The target is an ASCH domain-containing protein from Enterobacterales: MTYPEERFRIGKVLYVDEKIMKALSIVRPAGTQIANGLKRLEIRKWFPDVRSGEKILLIENENFLMEEGQQAVGEAVAIITLGDIREFKREDVLAACASYYEEGWLAWQIKTVQKIENAFSIRAARKLYDVDDSVLTSARLIKIW

The starting design is a 66-residue minibinder: NKERRKEFKELVKAVKKSGKDEEKAKKVREFFKKYGYSDERAEAVIDYLKKGEFDQAGQATFIEDQ

In silico complex, binder last:
Amino acid sequence: MTYPEERFRIGKVLYVDEKIMKALSIVRPAGTQIANGLKRLEIRKWFPDVRSGEKILLIENENFLMEEGQQAVGEAVAIITLGDIREFKREDVLAACASYYEEGWLAWQIKTVQKIENAFSIRAARKLYDVDDSVLTSARLIKIW
Amino acid sequence: NKERRKEFKELVKAVKKSGKDEEKAKKVREFFKKYGYSDERAEAVIDYLKKGEFDQAGQATFIEDQ
Repeated sequence: MTYPEERFRIGKVLYVDEKIMKALSIVRPAGTQIANGLKRLEIRKWFPDVRSGEKILLIENENFLMEEGQQAVGEAVAIITLGDIREFKREDVLAACASYYEEGWLAWQIKTVQKIENAFSIRAARKLYDVDDSVLTSARLIKIW
Repeated sequence: NKERRKEFKELVKAVKKSGKDEEKAKKVREFFKKYGYSDERAEAVIDYLKKGEFDQAGQATFIEDQ
């Protein structure tokens, strides 16, 4: 089930399918806030396993996915890239559109945002996961920043 | 983490039955004190629960697992 990039089968490196991109699940309204350029920081306790400049499909759902393996229908609202990952600080609360400050969190800088003008339904899962980038074939993208 | 999730689910059920904001706040603060979360985080969750925003309350309580 895992696609480690360095796993070998017959003495070869597993190739990452170029049609695969990462998706991030987020609970409403945080995804819309990012898509509209209001939320500049995403707050998590874990480091995102993405390469510099790697595009992430942002999927917003109404339901918090509590259990591992739980899935729901969400809405693809944006494509983002991340910048610096640093300590979340109290002065970051407004930029994060956060309801509270708590020490011990990471702030993921949102570097670029392309809003999906014609947002569409798609399966949502927890954390970062793989999706087929062909889902974007008919997406109309608007650069927000 | 399974026991905390079970307790939170029972907490939400109890909050849904209660019509009084004070009872809701008391239950949430007791839960958050038990698990060592900050007071500020507890108040945010209380606000979500008062507004009926249960998925946001769940996210604020368990986002470490997201």

The site on the target is built mostly from loops and strands. It includes the nonpolar Ile26, Val27, Phe64 and Met66, the aromatic Tyr100 and Trp105, and the charged Arg44, Lys45, Glu67, Glu102 and Arg126. Every structure and outcome here reflects a computed view of the interface rather than a laboratory measurement.

The starting sequence, which has no reliably predicted binding position, is the first working design. It is changed by S38L in a loop and Y48E in helix 3, and predicted binding is impaired. The variant cannot be placed reliably either, so contacts do not explain the decline.

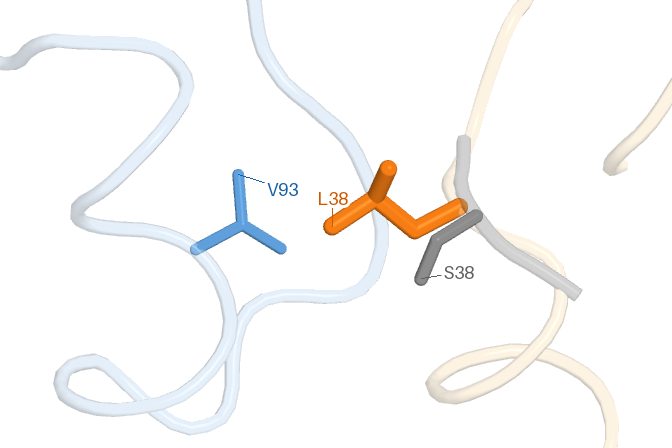
S38L is shown with target Val93, with the old side chain gray, the new one orange and target residues blue. Here and below, any dashes link polar atoms that lie close in one sampled model; the text counts only contacts that most of the models share.

There is reason to expect that Q59F in helix 4 and E64W in the C-terminal loop make binding weaker. Two added aromatic side chains still yield no defined interface to interpret, and the starting sequence is retained.

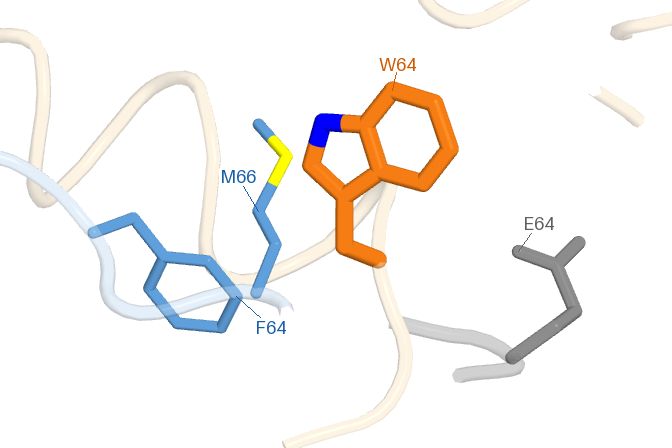
E64W is shown with target Phe64 and Met66.

The variant with D55Q in helix 4 and Q66Y at the C-terminus looks like a better binder in the prediction, and it becomes the working design. A defined interface now appears. Binder Gln55 rests against target Asn63 and hydrogen-bonds to the Phe64 backbone. Binder Tyr66 lies against target Ile26, Val27, Arg44 and Phe64, with hydrogen bonds to the Val27 backbone and, through its own backbone, to Arg44. A ring with a polar tip plausibly suits this mixed surface, although either mutation could supply the gain.

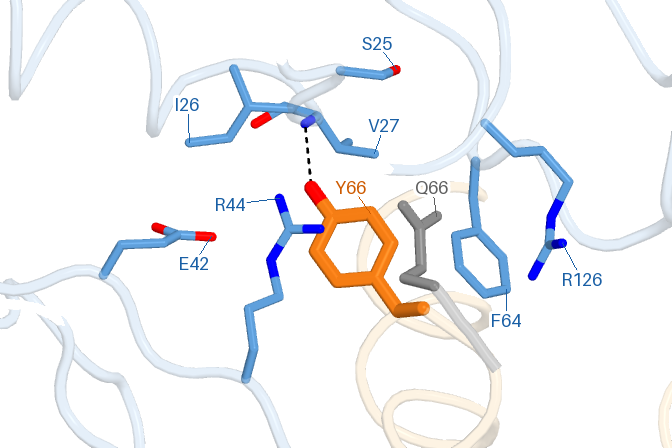
Q66Y is shown with target Ile26, Val27, Arg44 and Phe64.

With S38D, R41M and F62Q in place, the binder is predicted to underperform the working design by a wide margin, and its placement becomes uncertain. In the working design, binder Ser38 and the helix 3 residue Arg41 hold target Glu102 by hydrogen bonds and a salt bridge, while binder Phe62 covers target Phe64 and Met66. An acid beside Glu102, a lost positive charge and a lost nonpolar ring could each contribute.

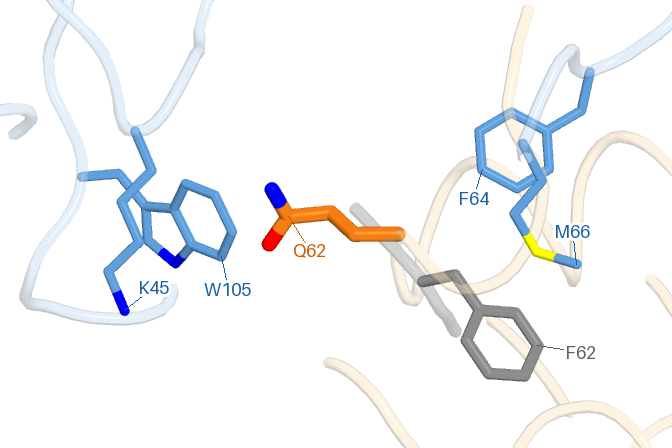
F62Q is shown with target Lys45, Phe64, Met66 and Trp105.

According to the structural model, K27L, E30K and G58M increase binding, and all three are carried forward. Binder positions 27 and 30, in helix 2, make no lasting target contact before or after. In helix 4, Gly58 only grazes target Phe64, whereas Met58 lies against both Phe64 and Met66. This added nonpolar contact is a plausible cause, but it is not tested alone.

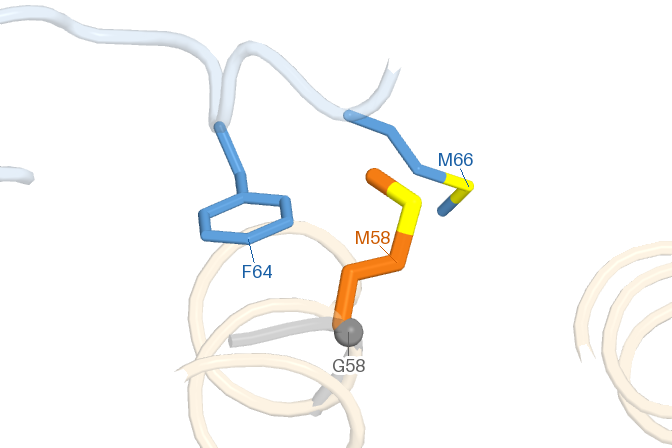
G58M is shown with target Phe64 and Met66.

The binder is next changed by R5I, R41K and Q59A, and predicted binding falls. In helix 1, Ile5 still touches target Met66 but lacks the hydrogen bond to its backbone and the salt bridge to target Glu67 that Arg5 makes. Binder Lys41 keeps target Tyr100 but does not pair with Glu102, which binder Ser38 also releases. The short binder Ala59 no longer reaches target Val27. These losses appear to outweigh new contacts elsewhere.

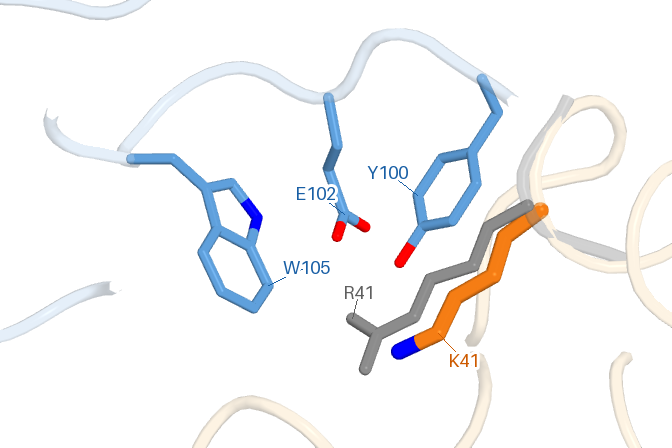
R41K is shown with target Tyr100, Glu102 and Trp105.

R41Q with I63L is expected to weaken binding. Binder Gln41 gains a hydrogen bond to target Tyr100, and Leu63, in the binder's C-terminal loop, touches Tyr100 as well as target Trp105. However, binder positions 38 and 41 both lose target Glu102, which may cost more than the additions return.

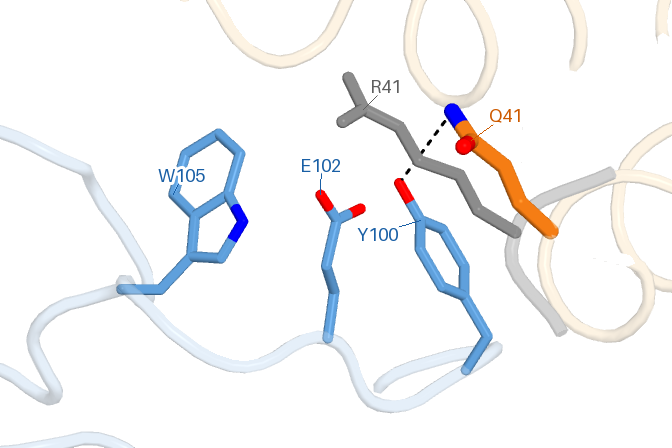
R41Q is shown with target Tyr100, Glu102 and Trp105.

The R5I and R41K variant is modelled as a worse binder than the working design. Here binder Lys41 preserves the salt bridge to target Glu102, although binder Ser38 again disengages. Binder Ile5 once more gives up the polar contacts with target Met66 and Glu67, which suggests that a purely nonpolar side chain is a poor fit there.

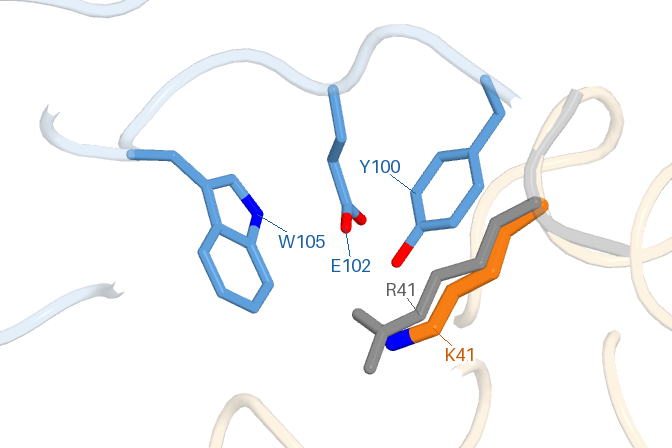
R41K is shown beside target Tyr100, Glu102 and Trp105.

With R41N, M58Y and Q59F in place, the binder is predicted to fall far short of the working design and has no dependable placement. Asparagine cannot reproduce the salt bridge from binder Arg41 to target Glu102. The two new rings may also crowd target Val27, Phe64 and Met66, where the flexible binder Met58 and Gln59 already fit.

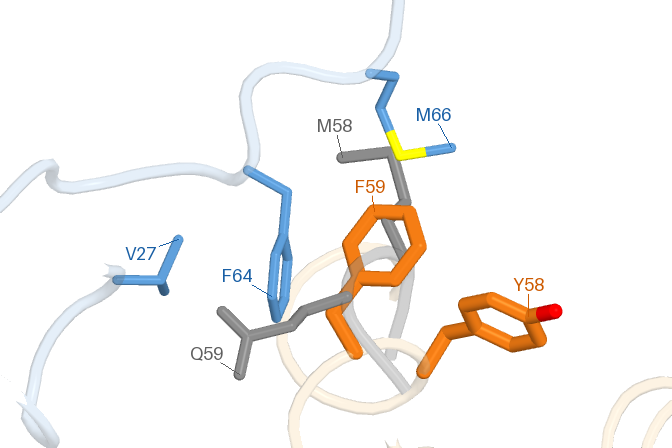
Q59F and M58Y are shown with target Val27, Phe64 and Met66.

According to the model, R5K, R41K and D65L increase binding, and this variant becomes the working design. The two lysines keep the salt bridges to target Glu67 and Glu102, respectively. Binder Leu65 retains a backbone hydrogen bond to target Arg126 and adds contact with Met66, a surface probably better suited to leucine than to aspartate. Binder Ser38 loses its contacts here too, so neither that loss nor Lys41 rules out a gain.

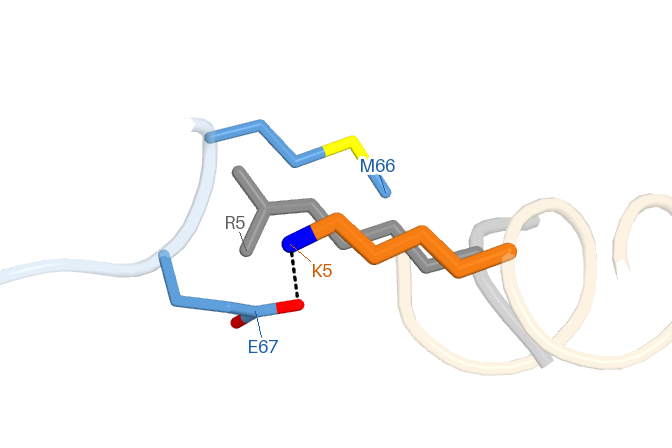
R5K is shown with target Met66 and Glu67.

The binder is changed by K5E, F62L and E64M, and predicted binding is severely impaired, leaving no defined interface. K5E reverses a charge that pairs with target Glu67, so repulsion is a likely factor. F62L also removes a ring that rests on target Met66, while the replaced binder Glu64 only brushes target Trp105.

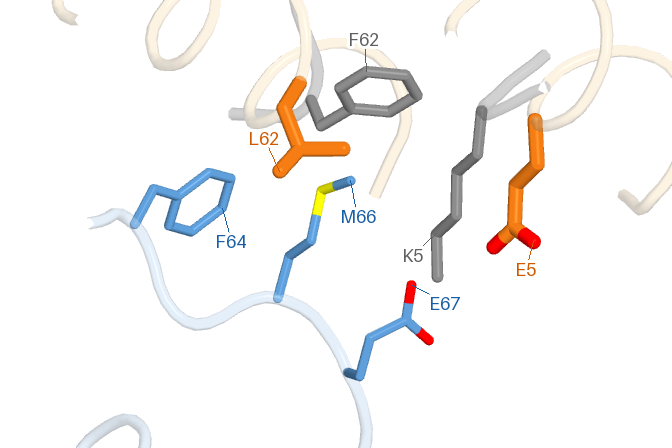
K5E and F62L are shown with target Phe64, Met66 and Glu67.

There is reason to expect that A44K, F62L and Y66F make binding much weaker, and the variant's position is unresolved. Binder Ala44, in helix 3, sits against target Ser99 and Tyr100, where lysine may not fit. Y66F removes the hydroxyl that hydrogen-bonds to target Val27, Glu42 and Arg44, and the binder Phe62 ring is again lost. Any of the three could be responsible.

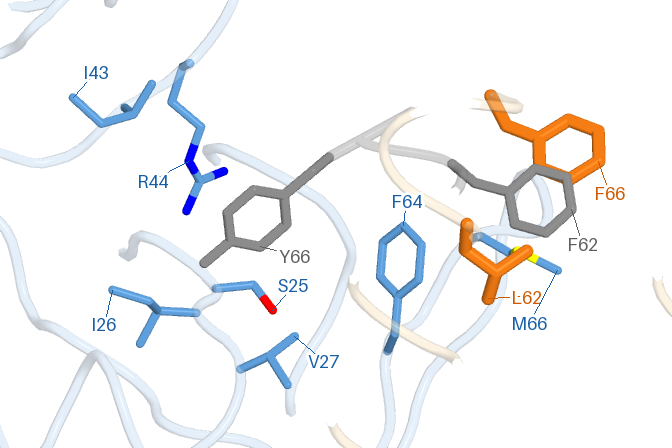
Y66F and F62L are shown with target Ile26, Val27, Arg44, Phe64 and Met66.

The Y48S, I63M and L65I variant looks like a worse binder in the prediction. Binder Ser48 keeps the hydrogen bond to target Ser99, and binder Met63 reaches target Arg44 as well as Trp105. Binder Ile65, however, loses both target Met66 and Arg126, and the binder shifts, taking its Lys5 away from target Glu67. A side chain branched close to the backbone may fit position 65 poorly.

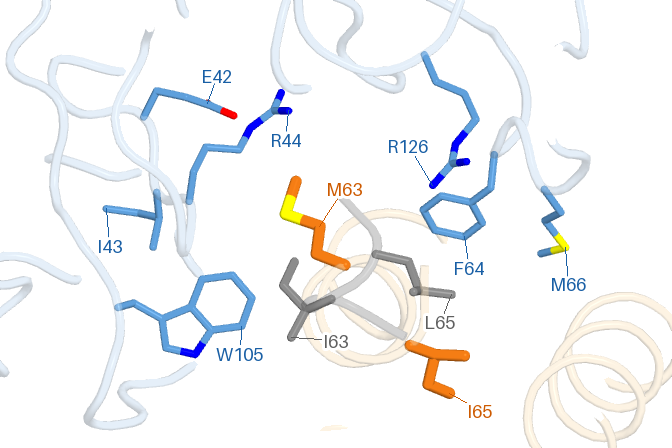
I63M and L65I are shown with target Arg44, Met66, Trp105 and Arg126.

With K5I and Y48E in place, the binder is computed to underperform the working design greatly and cannot be positioned with confidence. Isoleucine again removes the charge that pairs with target Glu67, and glutamate replaces a tyrosine that bonds to target Ser99. Both substitutions also appear in earlier unfavorable designs, but neither is tested alone.

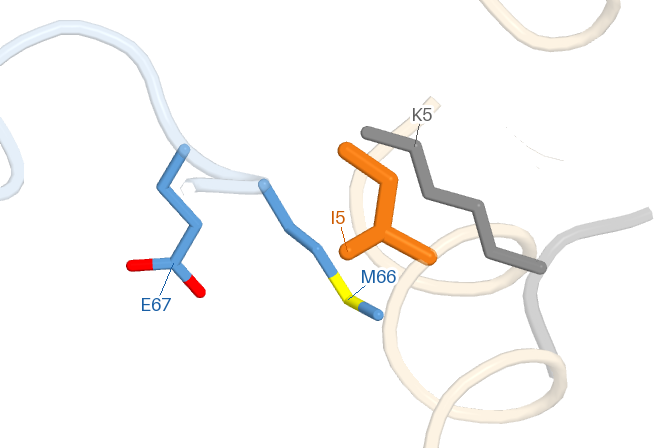
K5I is shown with target Met66 and Glu67.

According to the structural model, K41L and Y48D increase binding, and both join the working design. Binder Leu41 gives up the salt bridge but nestles against target Tyr100, Glu102 and Trp105, while binder Asp48 keeps the hydrogen bond to target Ser99. In helix 1, Lys5 loses target Glu67 but bonds to the Met66 backbone, and Phe8 gains target Phe64 and Met66. Broader nonpolar contact may more than repay the lost charge pairs.

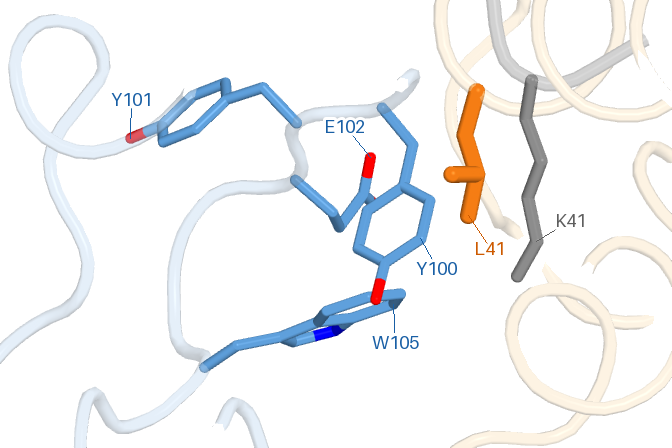
K41L is shown with target Tyr100, Glu102 and Trp105.

The binder is then changed by L41K and E53N, and predicted binding drops sharply. Binder Lys41 regains the salt bridge to target Glu102 but loses Trp105, and the binder shifts, drawing its Phe8 off target Phe64. Binder position 53, in a loop, has no persistent target contact in either form, so the loss of leucine is the likelier cause.

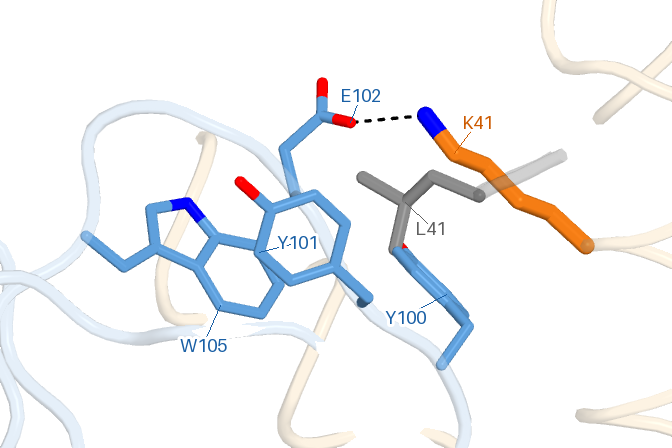
L41K is shown with target Tyr100, Glu102 and Trp105.

The L41K and T61V variant is modelled as a worse binder than the working design. Binder Val61, in helix 4, adds only a glancing contact with target Tyr100. Binder Lys41 again trades contact with target Trp105 for the salt bridge, and the binder again shifts. The repeated decline with a different partner mutation supports a preference for leucine over lysine here.

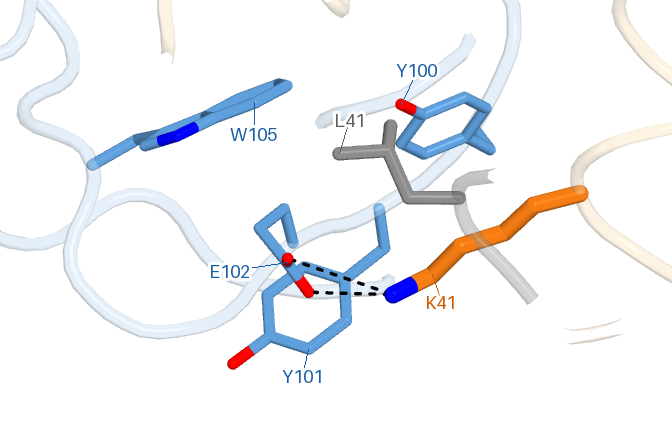
L41K is shown beside target Tyr100, Tyr101, Glu102 and Trp105.

The best design overall differs from the start by R5K, K27L, E30K, R41L, Y48D, D55Q, G58M, D65L and Q66Y. It has a confidently modelled interface and is predicted to bind far better than the start: NKERKKEFKELVKAVKKSGKDEEKAKLVRKFFKKYGYSDELAEAVIDDLKKGEFQQAMQATFIELY

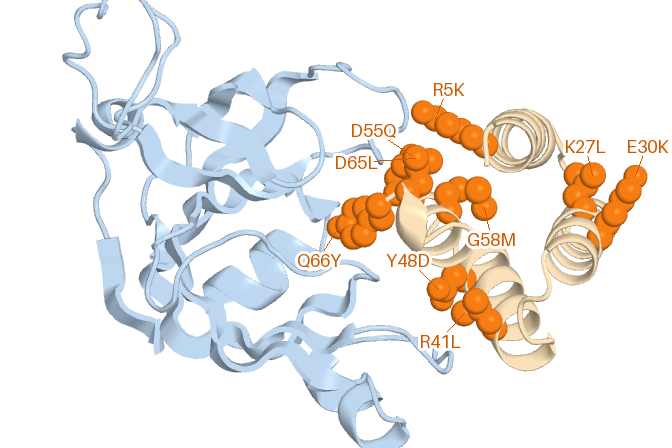
The final complex is shown with the target pale blue, the binder pale orange and side chains that differ from the start as orange spheres.

The predictions favor a binder that covers two largely nonpolar patches on the target. Around target Val27, Phe64 and Met66, they favor binder Tyr66 with its hydrogen-bonding hydroxyl, Leu65 and the neutral polar Gln55, supported by Phe8 and Val12. Around target Tyr100 and Trp105, they favor leucine at binder position 41, a small Ala44 and the nonpolar Ile63. Polar contacts border these patches: binder Lys5 meets the target Met66 backbone, binder Asp48 meets target Ser99, and binder Lys9, Glu40 and Glu64 pair with target Glu67, Arg90 and Lys45, respectively.

The predictions disfavor isoleucine or glutamate at binder position 5, a return to lysine at 41, lysine at 44, glutamate at 48, aromatic rings at 58 and 59, replacement of Phe62, isoleucine at 65 and removal of the Tyr66 hydroxyl. Because every design combines mutations, each of these single-position preferences remains an inference.